# Side-chain swaps in a nanobody against a Streptomyces anti-sigma-factor antagonist

An arginine on a helix, flanked by small and nonpolar residues, marked the binding site on the target, an anti-sigma-factor antagonist from Streptomyces. The binder was a 125-residue nanobody. The structures and binding effects described here may be credible, but all were computed and none was measured.

Target sequence: MDLHGDRAAIRLTGEVDLGTAPGLRRAICACLGQHRPCALDLHLAEVSFCDCTGLNTLLWARLEAADAGAALVVRGPLQSGVARLLSVTGTDTVLGPLAA

Starting nanobody: QVQLVESGGGVVQTGDSLMLSCTVSGHISSDSDHGWFRQTPRKQREFVAAIMDKGNISIYGNSVKGRFTVSRDNAKNMVYLRMNSLKPEDTAVYFCAVGDEESAGLFRPEYYQYWGQGTQVTVSS

Backbone model:
């Protein structure tokens, strides 16, 4: 993938679930619409919990970034519970390689 | 009426760390977005970082990612910017700002309704 231009970074802490999904969507849309990056780094190292609603929001973010011509890059290291959820669901292959 | 006061600016050396504080007083929603911007004399205000969703989501400009961290203490109505690995290019007046969560204008100064007076950060080579 040939991506050019600026990168934006979003850092999440705590829980990624129904409660945080609207804020995350707003942050993603603001970055893509206003900053127009070639890549969007999503840092999850401080995320302590993620459920299926959270996972769906991350997958939505990847699709939204792609529609805007940007790559979504998930950055770790992931906390063990979150890493296990992504592995068990097969979502880690969809979200792409994780960097430490 | 919302008032913002920055503190913690000063003169430091390349490679140093510095923490800026923003004291927020008045009535604001816990859902308000808080931003940090910086300005040099010849440029428009540059987006540095923002924190939203009660502190759970933070966003960083490309020039500062990996080096700067924004955080907030909701109980104290304080917003912080920790700046590590400072470079001469980081020399600027730093402003904290508060925006209406109804607009997702996180990167643009015109979407922020309340601003502090700014604090000078100078990084010597």

Numbering runs sequentially along each chain and follows no antibody scheme. In the starting model, that arginine, R26, formed a salt bridge with the binder's D33 in CDR1. The binder's N56, S58 and Y60 made backbone hydrogen bonds with T13, R11 and A9 on a target strand. M52, I57 and I59 of CDR2 and L106 and F107 of CDR3 lay against the target helix spanning G23 to C31.

Every swap was made in the binder, and each trial was compared with the working design, the best one up to that point.

## 1. G55D/I57V

Predicted affinity fell sharply with G55D/I57V in CDR2. G55 had grazed the target's T13, and I57 had rested against its L12, G23 and L24. The variant could not be placed reliably. Valine may have underfilled the nonpolar patch, or aspartate strained the loop, but the two effects were not separated.

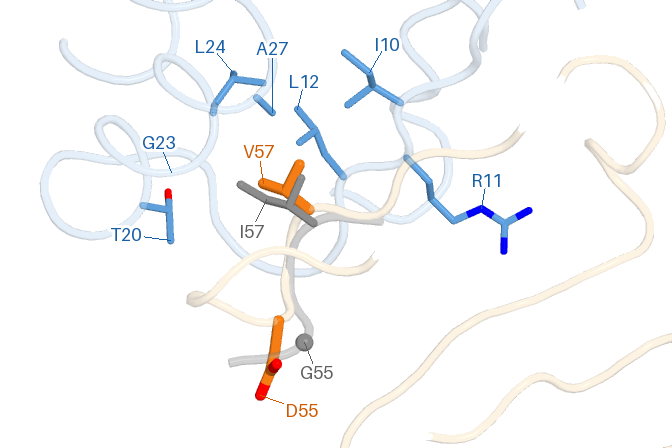
G55D/I57V near the target's L12, G23 and L24, with old side chains gray, new ones orange and target residues blue. Dashes in these pictures mark polar contacts in a single prediction; the description keeps to bonds found in a majority of the models.

## 2. E102P

E102P in CDR3 was favored by the calculation and entered the working design. The glutamate had made no lasting contact, whereas proline lay against the target's R26. Its ring may have offered the arginine a nonpolar surface while stiffening the loop. The gain came although the binder's K65 lost its contact with target A9 and its salt bridge to target D41.

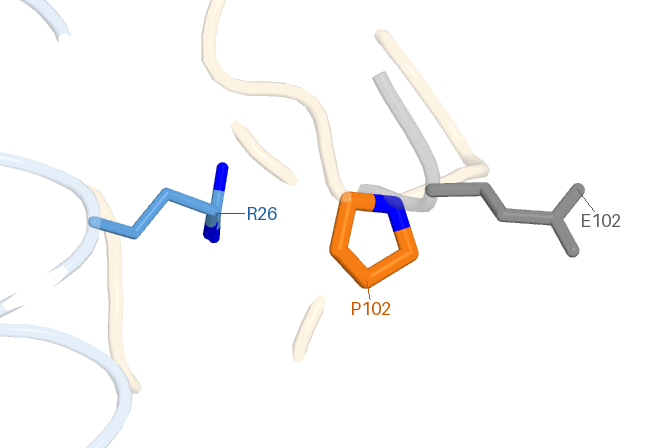
E102P beside the target's R26.

## 3. I57F

I57F was expected to reduce affinity greatly. Phenylalanine kept isoleucine's contacts with the target's L12, G23 and L24 and added T20, while the binder's N56 and I59 also gained contacts. These additions do not explain the result, though a bulky ring may have fitted poorly between helix and strand.

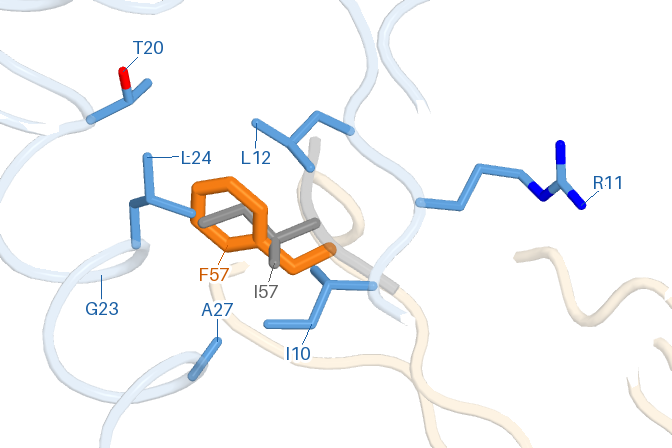
I57F among the target's L12, T20, G23 and L24.

## 4. P102F

With P102F, predicted affinity fell. Phenylalanine only brushed the target's R26, against which proline had sat closely. The binder's K65 recovered its contacts and its R108 reached target Q34, but these apparently did not make up for the proline.

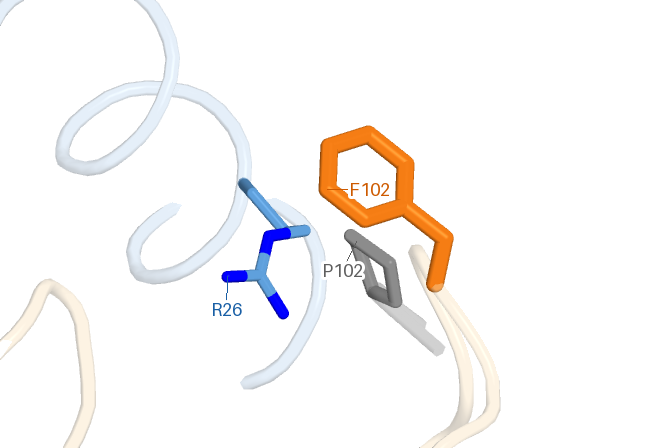
P102F next to the target's R26.

## 5. P102Y

The calculation also disfavored P102Y. Tyrosine held no persistent contact, and the neighboring S103 lost a backbone hydrogen bond to the target's R26, although K65 again recovered its contacts. Together with glutamate and phenylalanine, this suggested that the position benefited from proline's compact, constrained shape.

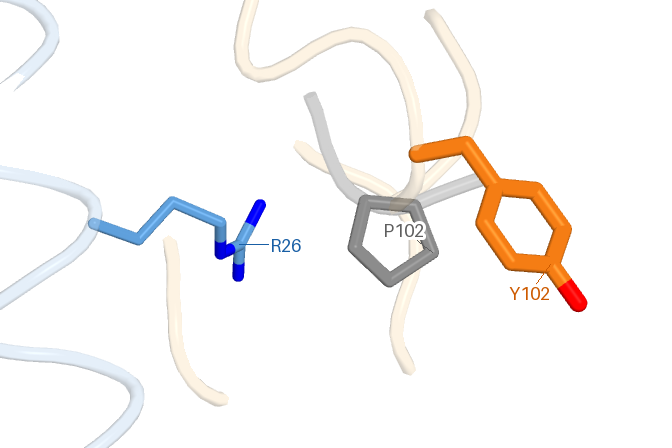
P102Y with the target's R26.

## 6. D53E/A104Y

Predicted affinity rose with D53E/A104Y, and both swaps were carried forward. In CDR2, D53 had touched the target's T20, while the longer E53 just reached R26. In CDR3, A104 had skimmed the target's R26 and A30, while Y104 lay against R26 and C29. The binder's F107 also gained target A8. An aromatic ring and an acid are both plausible partners for arginine, but neither swap was tested alone.

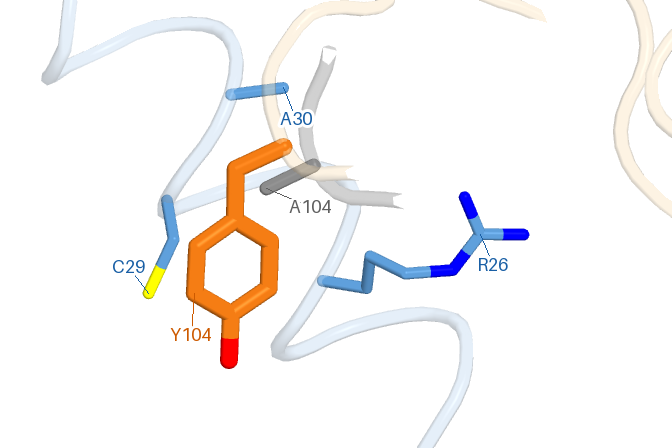
A104Y beside the target's R26, C29 and A30.

## 7. N56R/I57L

N56R/I57L in CDR2 was strongly disfavored by the calculation. Arginine kept the backbone bond to the target's T13, formed salt bridges with its E15 and D17, and touched T20. Leucine retained target L12 and L24 but lost T20 and G23, both of which I57 now contacted in the working design. The binder's M52, Y60 and N62 lost contacts too. Poorer packing may have outweighed the salt bridges, though either swap could have been responsible.

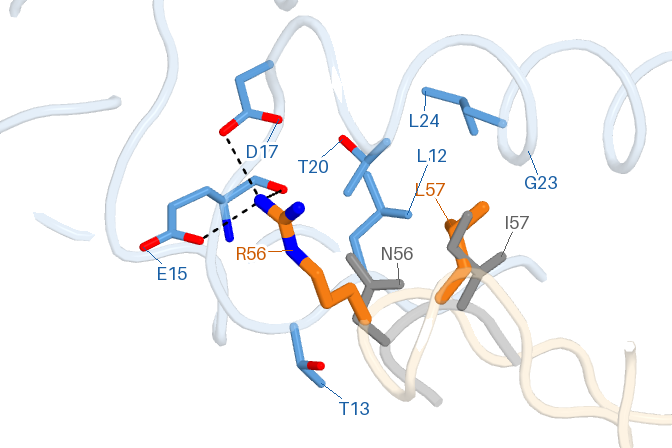
N56R/I57L with the target's L12, T13, E15, D17, T20, G23 and L24.

## 8. I57L/P102S

A steep fall in predicted affinity followed I57L/P102S. I57 had covered the target's L12, T20, G23 and L24, and P102 had met its R26, but the variant yielded no dependable binding mode. Leucine branches differently from isoleucine and serine is more flexible than proline, so both contacts could have suffered.

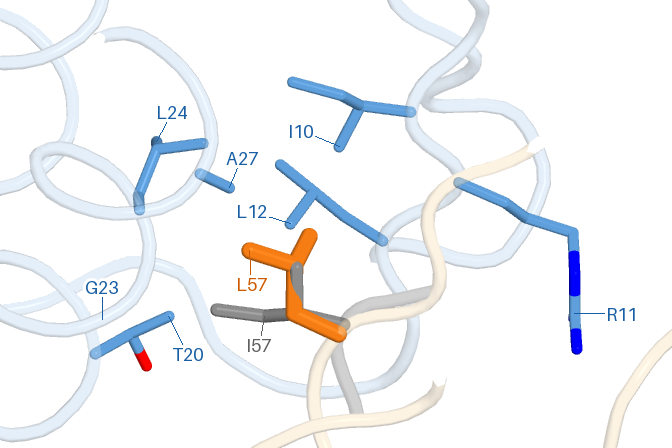
I57L laid onto the earlier design's pose, near the target's L12, T20, G23 and L24.

## 9. D33G

D33G in CDR1 was expected to reduce affinity severely. Glycine removed the carboxylate that had paired with the target's R26, and the position of the binder became uncertain. The salt bridge therefore probably helped to anchor the complex.

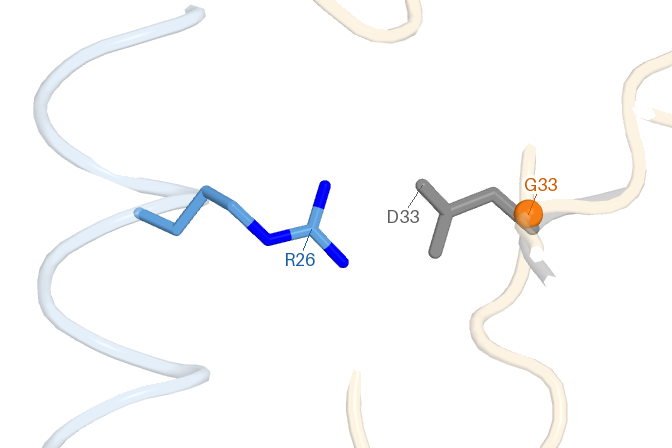
D33G laid onto the earlier design's pose, with the target's R26.

## 10. S103P

Predicted affinity fell when S103P was introduced into CDR3. Serine had made a backbone hydrogen bond to the target's R26, whereas proline kept no regular contact. The binder's Y104 also lost R26, and its N62 lost a backbone bond to target R7. Proline lacks an amide hydrogen and restricts the backbone, so a second one may have distorted this stretch.

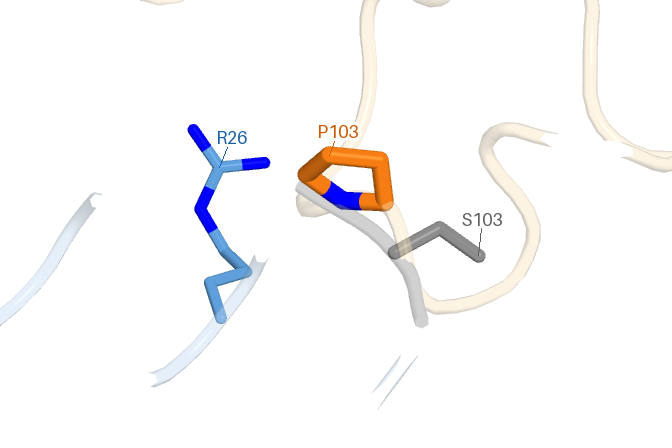
S103P near the target's R26.

## 11. G55S

The calculation weighed heavily against G55S. Glycine's faint contact with the target's T13 disappeared, as did the N62 backbone bond to target R7 and the F107 contact with target A8. Such modest losses hardly explained the size of the effect. This CDR2 position may need a backbone shape, or a clearance, that only glycine readily allows.

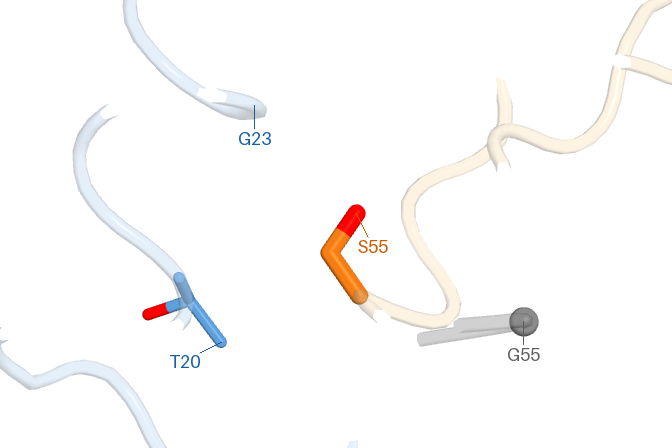
G55S near the target's T20 and G23, with the old binder laid onto the new pose.

## 12. F107Y

F107Y in CDR3 was expected to reduce affinity. The ring stayed against the target's A30, C31 and Q34 but exchanged A8 for H35. The binder's I59 shifted from target A27 to I10 and C31, and N62 lost its hold on target R7. The added hydroxyl may have been hard to accommodate, displacing nearby residues.

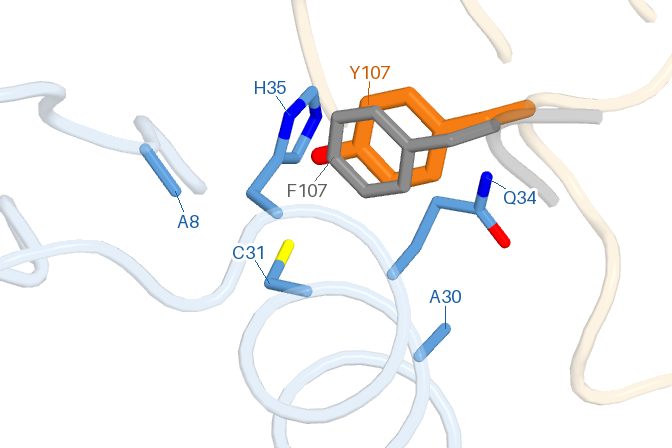
F107Y with the target's A8, A30, C31, Q34 and H35.

## 13. S58D/Y104Q

Predicted affinity fell substantially for S58D/Y104Q. In CDR2, aspartate preserved the backbone bond to the target's R11 and added packing and a salt bridge there. In CDR3, glutamine gave up tyrosine's contacts with target R26 and C29 and only grazed Q34, while S103 lost its bond to R26. Losing the aromatic surface was a plausible cost, but aspartate could also have contributed.

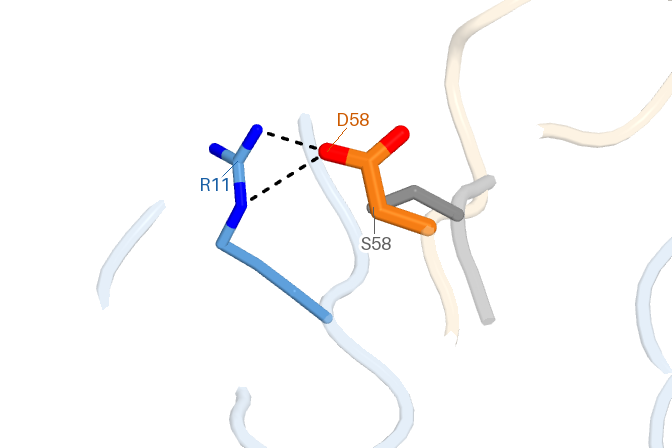
S58D beside the target's R11.

## 14. L106N

L106N in CDR3 was markedly disfavored by the calculation. Leucine had sat against the target's A30, whereas asparagine made only glancing contact with A30 and R26. Several other contacts rearranged, and the binder's M52 left target G23. A polar amide was probably a poor cover for the alanine's methyl group.

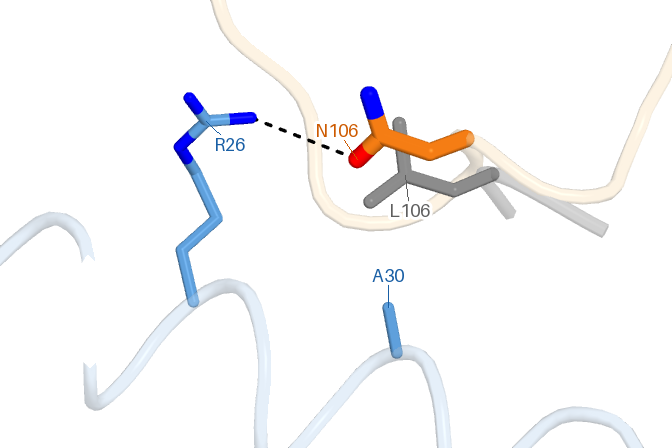
L106N near the target's R26 and A30.

## 15. I59N

I59N in CDR2 brought a large fall in predicted affinity. Isoleucine had rested on the target's A27, and with asparagine no convincing complex emerged. As at position 106, a polar group seemed ill suited to the nonpolar face of the helix.

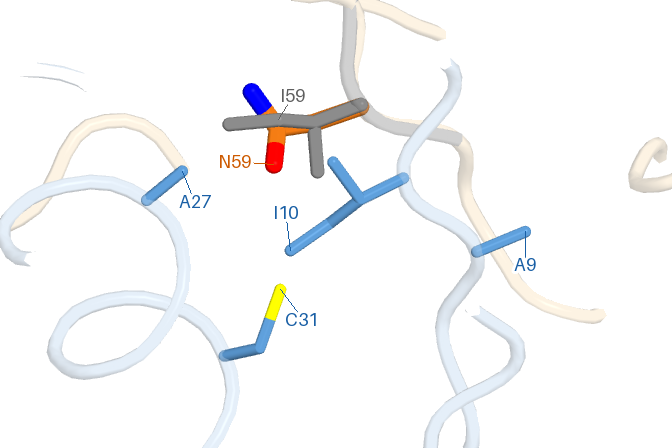
I59N laid onto the earlier design's pose, near the target's A9, I10, A27 and C31.

## 16. S58N

S58N was expected to reduce affinity considerably. The backbone bond to the target's R11 persisted and no other contact changed, leaving the result unexplained. It did raise the possibility that the similarly sized aspartate had been costly in trial 13.

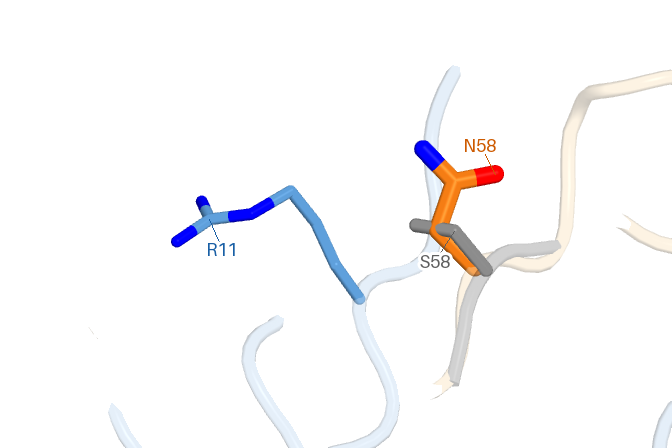
S58N alongside the target's R11.

## 17. F107L

F107L was expected to enhance affinity and joined the working design. Leucine kept the target's A30 and Q34 but gave up A8 and C31, and the binder's Y60 and N62 each lost a contact. The contacts alone did not account for the gain. Given the tyrosine result, a smaller nonpolar side chain may have settled more easily at the end of the helix.

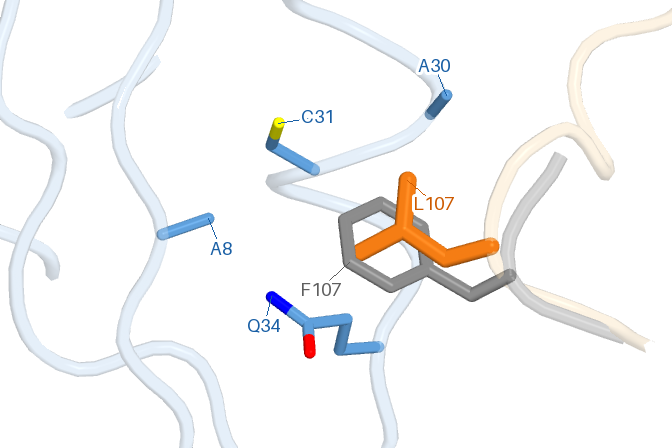
F107L with the target's A8, A30, C31 and Q34.

## 18. D33Q

Predicted affinity fell steeply with D33Q. The neutral glutamine lost the salt bridge to the target's R26 and found no stable partner, and the binder's M52 and S103 lost R26 as well. Taken with D33G, this suggested that the aspartate's charge helped to hold the arginine where other binder residues could meet it.

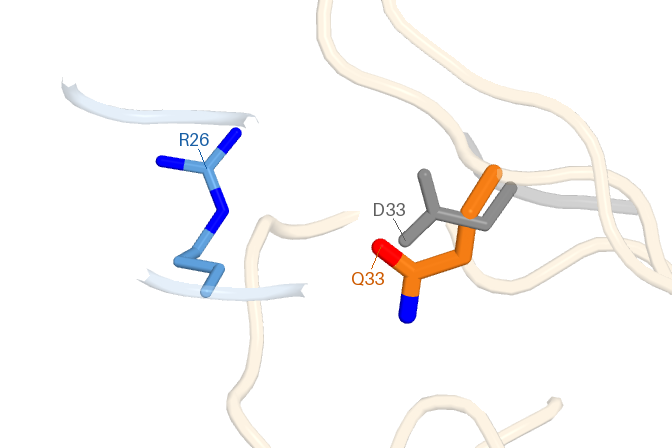
D33Q near the target's R26.

## The resulting design

The best design overall came from trial 17 and carried D53E/E102P/A104Y/F107L. Its predicted affinity was far above that of the starting nanobody, and its interface was modelled with confidence. In that model, E53 joined D33 in forming a salt bridge with the target's R26.

Final nanobody: QVQLVESGGGVVQTGDSLMLSCTVSGHISSDSDHGWFRQTPRKQREFVAAIMEKGNISIYGNSVKGRFTVSRDNAKNMVYLRMNSLKPEDTAVYFCAVGDEPSYGLLRPEYYQYWGQGTQVTVSS

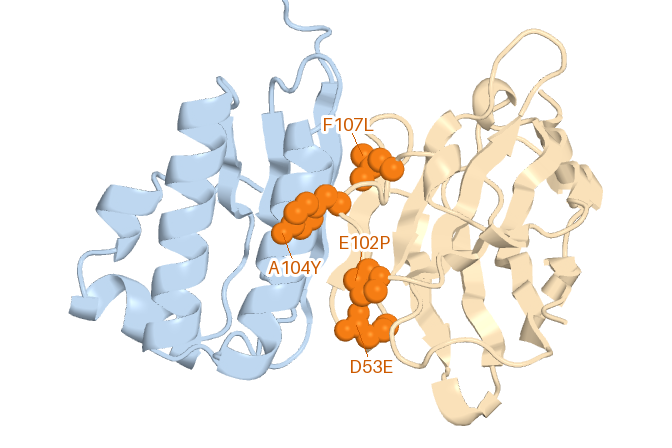
The whole final complex, with the target pale blue, the binder pale orange and side chains that differ from the start as orange spheres.

## What the target wants from a binder

The predictions favored surrounding the target's R26 with acidic and packing partners: aspartate at binder position 33, proline at 102, and serine at 103 with its backbone hydrogen bond. Glutamate at 53 and tyrosine at 104 were favored as a pair.

Along the target helix, the calculations preferred aliphatic side chains: isoleucine at binder positions 57 and 59, and leucine at 106 and 107. Every variant that replaced I57 was disfavored, although only phenylalanine was tested alone. The target strand was held through the backbone of binder residues 56, 58 and 60, with the small G55 and S58 preferred over the alternatives tried.

The predictions argued against removing the charge at 33, placing polar amides at 59 or 106, using aromatic rings at 57, 102 or 107, and adding a proline at 103. New salt bridges to the target's R11, E15 or D17 did not rescue the variants that carried them, and additional contacts were no guarantee of higher predicted affinity.